The surface this binder covers is a helix lying beside the edge of a strand, with acidic, basic and greasy side chains close together. It belongs to the hydrogenase maturation factor HypA from a Clostridiales bacterium, a protein that helps deliver nickel to hydrogenase enzymes.

Target, HypA: MHEASLANRFVQATLEEAAACGAGRVRAAGARIGELHGVIDRHLAGFYEAMTRGTIAEGARLVIERVAATSVCPECGSLVRGRPHFRRCPECGRAGLETVTGLEMELAWIEVE

Binder, starting design: RRKYVLVFRNLDPADPPGDLAPRQTDDNADEVVAGLSRRDRRRILRRARASPVRDAFPGVIAALERYLAQ

Predicted structure:
């Protein structure tokens, strides 16, 4: 189950950032999650809520922003949107598309008091 | 009382930990933005404009726009 391990990373980062700014409470945190991660949002948020109990982030919402996947062909420079079916550029046929977006795993912000 | 702190902190275990931007609020927006490279200002602005809570930090967005317009 990847969601529990990932939720733990978000909780640790939330508490570290809150401590760094001297916050007494966290009301919410924003997560940027790329669409290429096979993460179920409800499961991630549920683990986050469970793991924040007893901390200054108890009751905090995890607000998930999903980031669409894009890649670029290093040969011809074409941008390829969406979840890739294949590893080849649809314009020139070259293998080795480079992911530009879609693999994000970021704590984007916290809402604090 | 309530405030948003923008961090954009990478949590991918395959990458070393690092901050894309310092802890930014509307209160420290100009000071923080002044210390950022032009490249990082553009990266942060793109993320901030796309954010579902972008209306909560108009000062950060305004500061980034001002510094990038120079």
């Amino acid at each position: 189950m990847h969601e529990a391990s990932l939720a733990n990373r978000f909780v640790q980062a939330t508490l570290e950032e809150a401590a760094a700014c001297g916050a007494g409470r966290v009301r919410a945190a924003g997560a940027r999650i790329g669409e290429l991660h096979g993460v179920i949002d409800r499961h991630l948020a549920g683990f986050y809520e469970a793991m924040t109990r007893g901390t200054i982030a108890e009751g905090a919402r995890l607000v998930i922003e999903r980031v669409a996947a894009t890649s670029v062909c290093p040969e011809c420079g074409s941008l390829v949107r969406g979840r890739p079916h294949f590893r080849r550029c649809p314009e020139c046929g070259r293998a080795g598309l480079e992911t530009v977006t879609g693999l994000e795993m970021e704590l984007a912000w916290i809402e604090v008091e | 009382r309530r405030k948003y702190v923008l961090v954009f902190r990478n949590l991918d275990p395959a990458d070393p930990p690092g901050d894309l931007a310092p802890r930014q609020t509307d209160d420290n927006a100009d000071e923080v933005v002044a210390g950022l490279s032009r490249r990082d200002r553009r990266r942060i602005l793109r993320r901030a404009r796309a954010s579902p809570v972008r209306d909560a930090f108009p000062g950060v967005i305004a500061a980034l726009e001002r510094y990038l317009a120079q």

On the target, the helix offers F10, A13, E16, E17 and A20, and the strand runs from M105 to E113, with W109 as its large aromatic. R27 and R32 add positive charge. The binder's first strand (K3 to L6) and second strand (F8 to N10) line up with that target strand through backbone hydrogen bonds, while R9, R23 and R47 face target acids.

Everything said here about structure and binding is computed by a structural model: likely, but never tested in the laboratory.

Each step edits the best design so far, called the baseline. An edit is kept only if the prediction improves; otherwise the next step starts from the same baseline.

Problem: What consequence does R2S/A50Q have for the binding of the binder to the target? In the loop before strand 1, binder R2 pairs with target E111 and rests on E113, but sits near the like charge of R27. A50, in helix 2, only grazes E65.

Solution: None to speak of; predicted binding is about unchanged, and the baseline stays. S2 now hydrogen-bonds to E111, and Q50 hydrogen-bonds to R32. These polar contacts may offset the lost charge pair, though the two edits can't be judged separately.

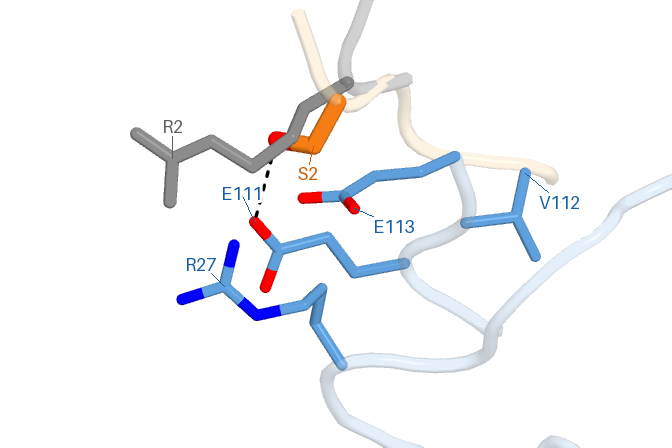
R2S on the binder, old side chain gray and new one orange, near target residues R27, E111, V112 and E113 in blue. Dashes in these pictures mark polar contacts in a single prediction; the discussion ignores those that don't recur across predictions.

Problem: Could you give a verdict on V5L: a help, a hindrance, or neither for binding the target? V5 sits in the binder's first strand, where its backbone bonds with that of I110 and its side chain rests on the same residue.

Solution: Neither, really, by the prediction; the baseline stays. L5 keeps the I110 contacts and also reaches E17 and C21. Both side chains are greasy and similar in size, which probably explains the small effect.

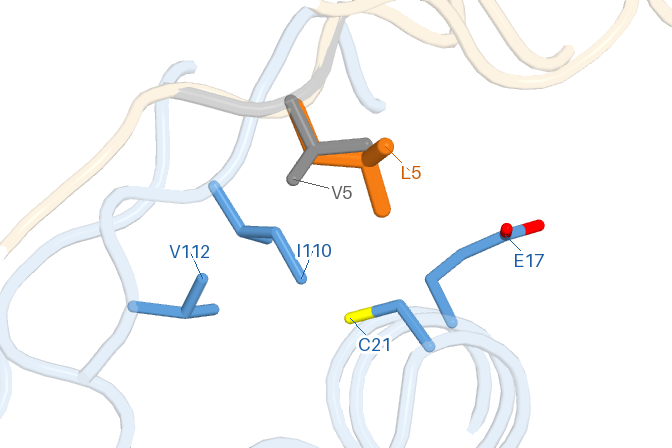
V5L on the binder, with target residues E17, C21, I110 and V112.

Problem: True or false: compared with the baseline, V7I/N10S changes binding to the target very little. V7, in the loop between the two strands, leans on E17 and shares a backbone hydrogen bond with A108. N10, at the end of strand 2, lightly touches M105 and E106.

Solution: False; binding is predicted to improve, and both edits join the baseline. I7 keeps its old contacts and now also covers L107, A108 and W109, while S10 touches the same residues as N10 did. The larger greasy side chain at 7 may be what helps, but this step can't rule out a share for S10.

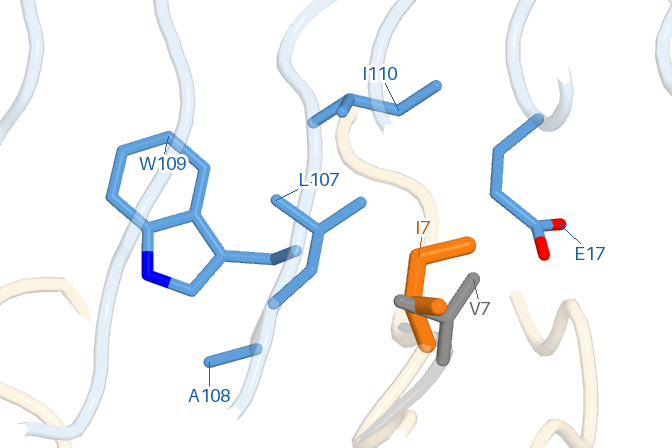
V7I on the binder, with target residues E17, L107, A108, W109 and I110.

Problem: What is the binding outcome of V60A? V60 lies in helix 3 of the binder and has no steady contact with the target.

Solution: An improvement, by the prediction, and A60 joins the baseline. The new residue doesn't touch the target either, so the contacts don't explain the gain. Any benefit is presumably indirect, through the binder itself.

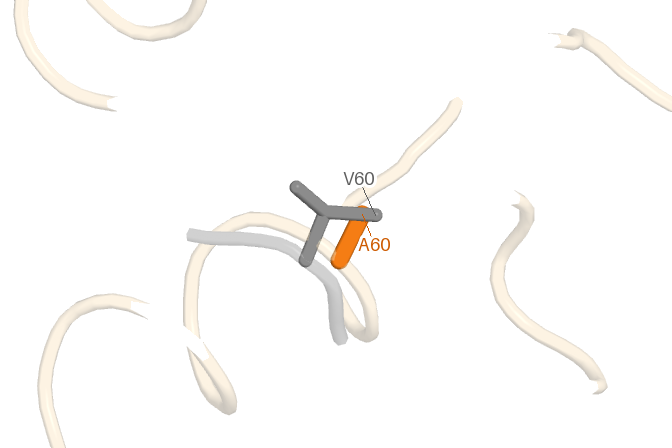
V60A in the binder's helix 3, with no target residue close enough to be drawn.

Problem: What consequence does A50V have for binding? A50 is the helix 2 residue that just grazes E65.

Solution: Predicted binding is about the same, so A50 stays. V50 makes only light contact with E65 and R32. A greasy side chain has little to gain beside two charged ones, which may be why nothing much moves.

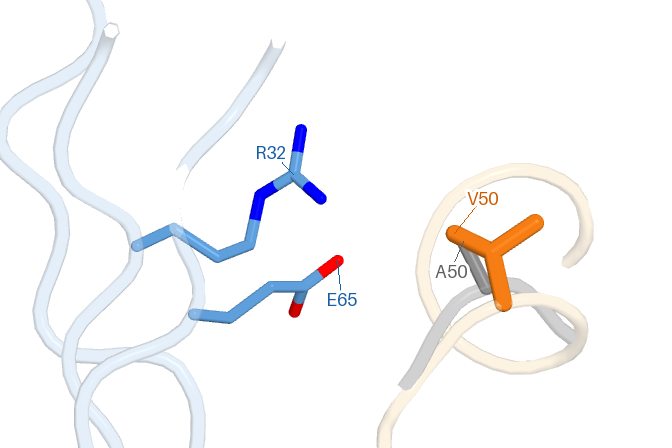
A50V on the binder, with target residues R32 and E65.

Problem: Is F8I/P13L a help, a hindrance, or neither? F8, in strand 2, lies against R32 and A108, and its backbone bonds with L107 and A108. P13, in the loop that follows, rests on R9.

Solution: A hindrance, and a large one in the prediction; the baseline keeps F8 and P13. I8 holds the backbone bonds but loses the side-chain contact with R32 and A108, while L13 still rests on R9. Losing the aromatic ring beside R32 is the likelier cause, though the edits came as a pair.

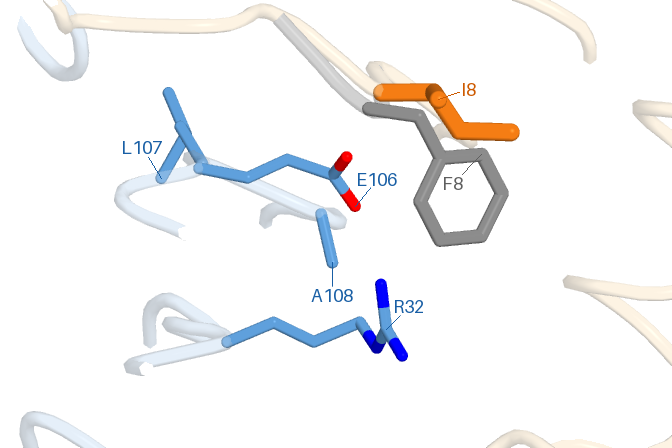
F8I on the binder, with target residues R32, E106, L107 and A108.

Problem: True or false: R2Y changes binding to the target very little. In the current baseline, R2 pairs with E111 and still has R27's like charge nearby.

Solution: True, as far as the model can tell, and R2 stays. Y2 gives up the charge pair but spreads over R27, E111, V112 and E113. That broad aromatic contact plausibly makes up for the missing charge.

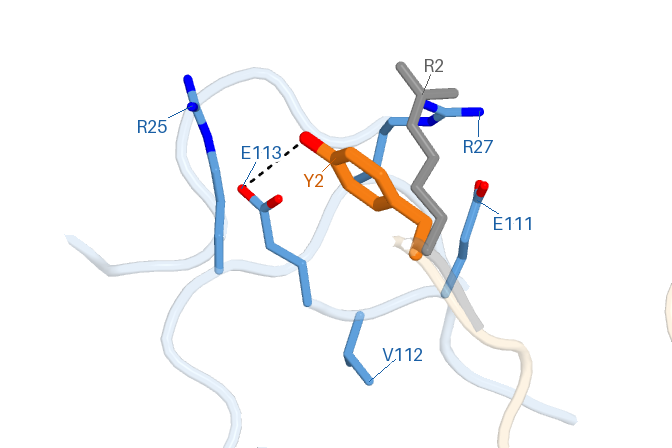
R2Y on the binder, with target residues R25, R27, E111, V112 and E113.

Problem: What is the binding outcome of R9K? R9, in strand 2, forms salt bridges with E16 and E17 on the target helix, rests on A13, and shares a backbone hydrogen bond with L107.

Solution: No meaningful shift is predicted, and R9 stays. K9 keeps both salt bridges and the backbone bond, losing only the contact with A13. The positive charge is preserved, which is probably what matters here.

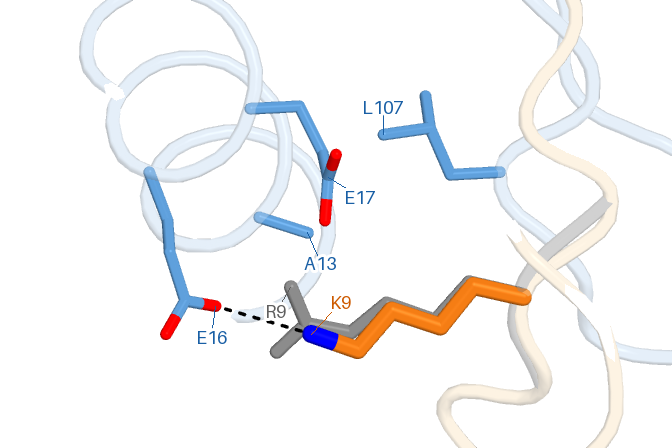
R9K on the binder, with target residues A13, E16, E17 and L107.

Problem: What consequence does A21M have for binding? A21 sits in a binder loop and has no steady contact with the target.

Solution: Almost none in the prediction; A21 stays. M21 just reaches E17, while nearby R23 loses its contact with A20. A greasy side chain beside an acid probably adds little.

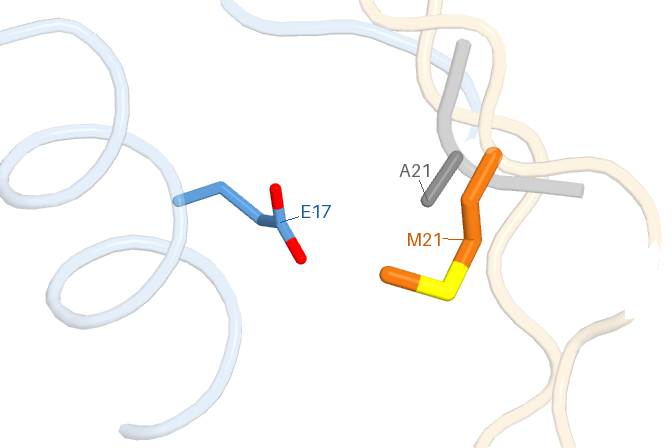
A21M on the binder, with target residue E17.

Problem: What is the verdict on L11V: a help, a hindrance, or neither? L11, in the loop after strand 2, nestles against R9, F10 and A13, and its backbone bonds with M105.

Solution: Neither, according to the model, so L11 stays. V11 keeps the backbone bond and the contact with R9 and F10, trading A13 for M105. One greasy side chain replaces another, which fits the small change.

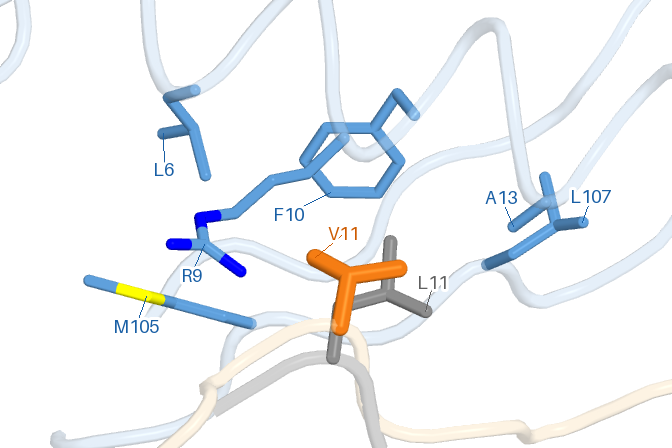
L11V on the binder, with target residues L6, R9, F10, A13, M105 and L107.

Problem: True or false: R1G/I7V makes very little difference to binding. R1, at the start of the chain, lightly touches V112 and E113. I7 covers E17, L107, A108 and W109, and bonds through its backbone with A108.

Solution: True, by the prediction; R1 and I7 stay. V7 loses only the side-chain contact with A108, and G1 touches the same residues as R1. Valine and isoleucine are close relatives, so the swap may cost little, though a second edit clouds the comparison.

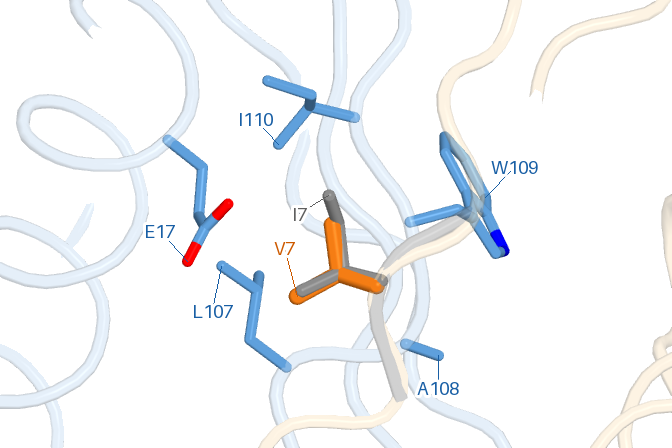
I7V on the binder, with target residues E17, L107, A108, W109 and I110.

Problem: What is the binding outcome of V5M/S51G? V5 has its backbone bond and side-chain contact with I110. S51, in a loop after helix 2, lightly touches E65 and W109.

Solution: A large reduction is predicted, and the baseline keeps V5 and S51. M5 holds onto I110 and adds E17 and C21, while G51 loses its touch on W109. The contacts don't account for so large a drop, and the pair leaves open which edit is to blame.

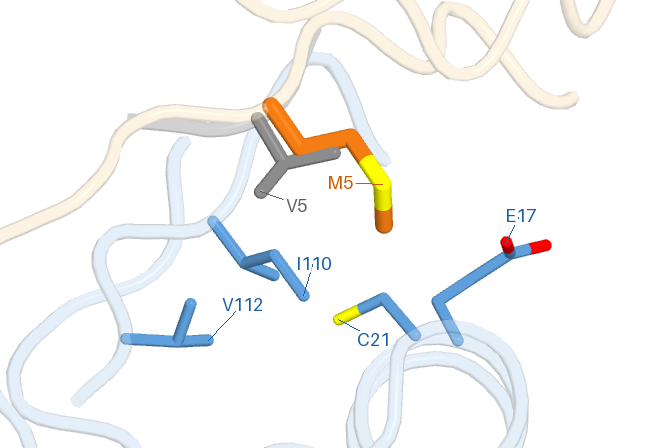
V5M on the binder, with target residues E17, C21, I110 and V112.

Problem: What consequence does A21S have for binding? This is the same loop position as in A21M, where alanine has no steady contact with the target.

Solution: Little or none is expected, so A21 stays. S21 forms a hydrogen bond to E17. One added polar contact, close to an acid that R9 and R23 already engage, may simply be worth little.

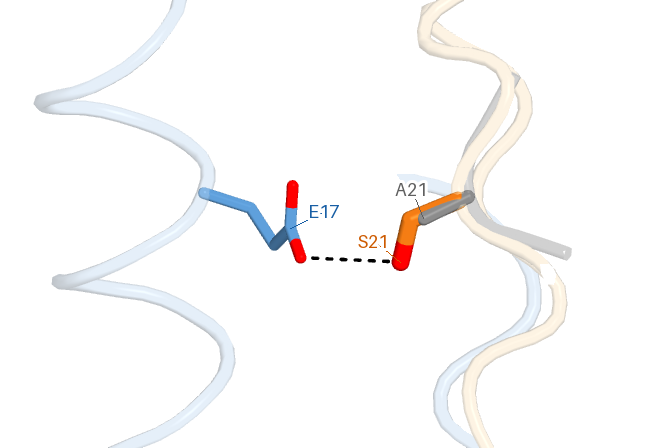
A21S on the binder, with target residue E17.

Problem: Would you call P13E a help, a hindrance, or neither? P13 rests on R9 of the target helix.

Solution: Neither, on the model's reckoning, and P13 stays. E13 makes no steady contact with the target at all. Its charge is opposite to R9's, yet no salt bridge appears, and the lost proline contact seems to matter little.

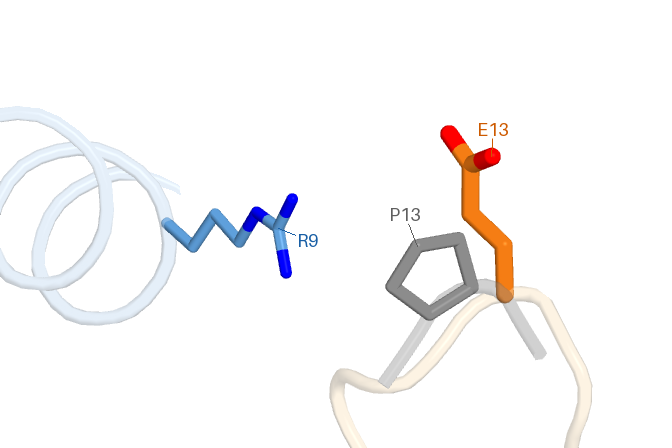
P13E on the binder, with target residue R9.

Problem: True or false: D12N/R23S changes binding very little. D12, in the loop after strand 2, rests on M105. R23, in a separate loop, forms a salt bridge with E17 and lies against A20.

Solution: False; binding is predicted to deteriorate badly, and D12 and R23 stay. N12 only grazes L103 and M105, and S23 has no steady contact. Losing the positive charge opposite E17 is a likely cause, but D12N may contribute.

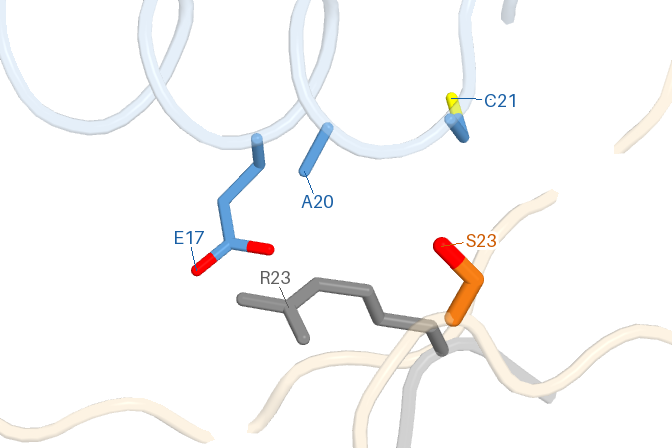
R23S on the binder, with target residues E17, A20 and C21.

Problem: What is the binding outcome of R2T/Y4W? R2 pairs with E111. Y4, in strand 1, lies against W109 and E111 and hydrogen-bonds to E111.

Solution: No meaningful shift in the prediction; R2 and Y4 stay. T2 rests on E111 and E113, while W4 still covers W109 and E111 but has no hydrogen bond. Keeping an aromatic at 4 may be what holds binding steady.

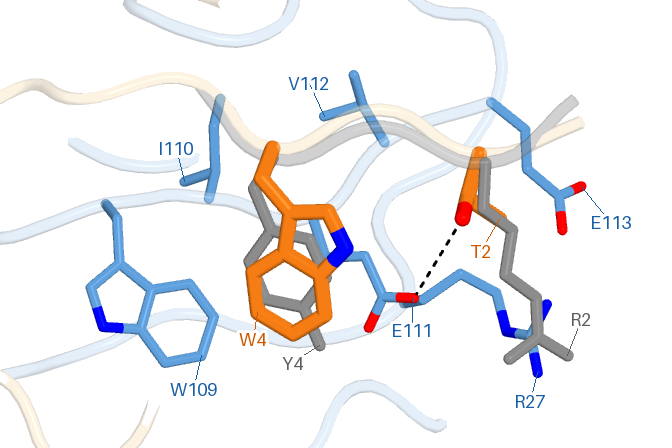
R2T and Y4W on the binder, with target residues R27, W109, I110, E111, V112 and E113.

Problem: What consequence does F8W/P52A have for binding? F8 lies against R32 and A108, with backbone bonds to L107 and A108. P52, in the loop after helix 2, rests on E65.

Solution: Binding becomes much weaker in the prediction, and F8 and P52 stay. W8 keeps every contact listed for F8, and A52 forms a backbone hydrogen bond to E65. The contacts don't explain the loss; tryptophan's extra bulk is one possibility, the change at 52 another.

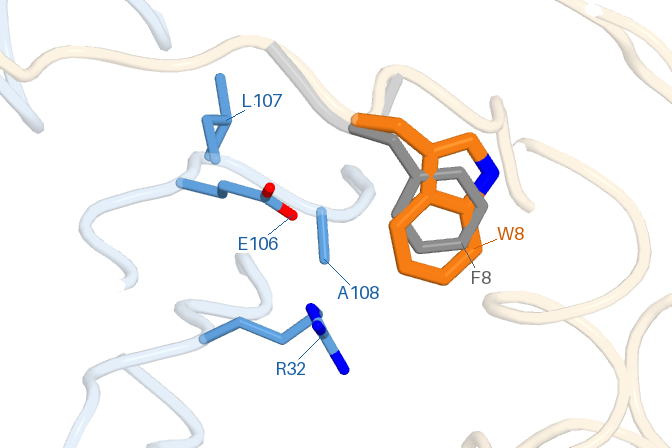
F8W on the binder, with target residues R32, E106, L107 and A108.

Problem: Is R47W a help, a hindrance, or neither? R47, in helix 2, forms a salt bridge with E106, despite the like charge of R32 nearby.

Solution: A hindrance, and a large one by the prediction; R47 stays. W47 rests on R32 but can't form the salt bridge, and F8 loses its own contact with R32. Since this edit stands alone, the loss belongs to position 47, most likely through the missing charge.

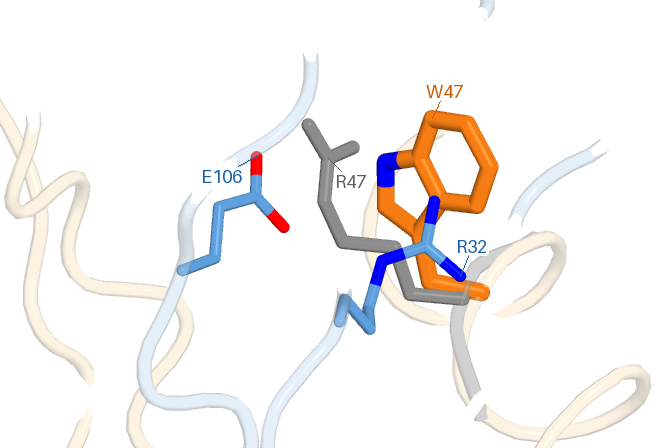
R47W on the binder, with target residues R32 and E106.

The best design overall is therefore the start plus V7I, N10S and V60A, and it is predicted to bind far better than the start.

Binder, final design: RRKYVLIFRSLDPADPPGDLAPRQTDDNADEVVAGLSRRDRRRILRRARASPVRDAFPGAIAALERYLAQ

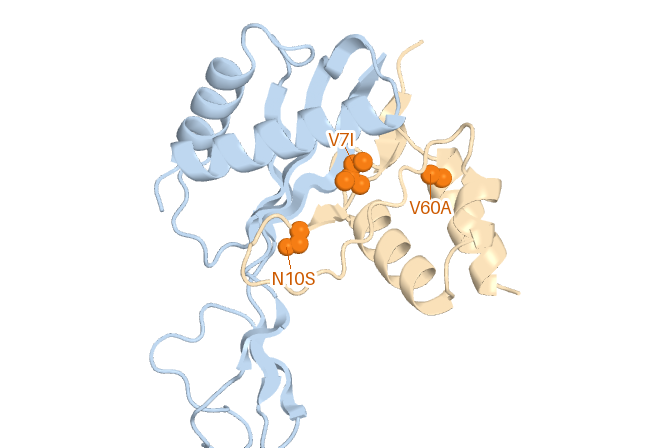
The whole final complex, target pale blue and binder pale orange, with the changed side chains I7, S10 and A60 as orange spheres.

What does this target want from a binder? The predictions favor a strand pairing along M105 to V112, with positive charges set against the acids around it. The clearest demand is R47 facing E106: replacing it alone is costly. R23 facing E17 looks similar, though it was only changed together with D12. At position 9, lysine serves about as well as arginine, so positive charge opposite E16 and E17 seems to be enough.

Position 8 appears to want phenylalanine. Both isoleucine and tryptophan come with large predicted losses, each time beside a second edit. Positions 5, 7 and 11 suit greasy side chains: leucine does as well as valine at 5, and valine as well as leucine at 11. At 7, isoleucine arrives with a gain, but valine later costs little, so its own share is uncertain. An aromatic fits position 4, over W109.

Positions 2, 21 and 50 tolerate several kinds of side chain, and a new contact there rarely pays. V60A is a reminder that a residue away from the interface can still matter.

What to avoid, then, is giving up the charge at 47, and most likely at 23, replacing F8, or combining V5M with S51G. Above all, don't count on added contacts alone: several edits here gain them without any predicted benefit.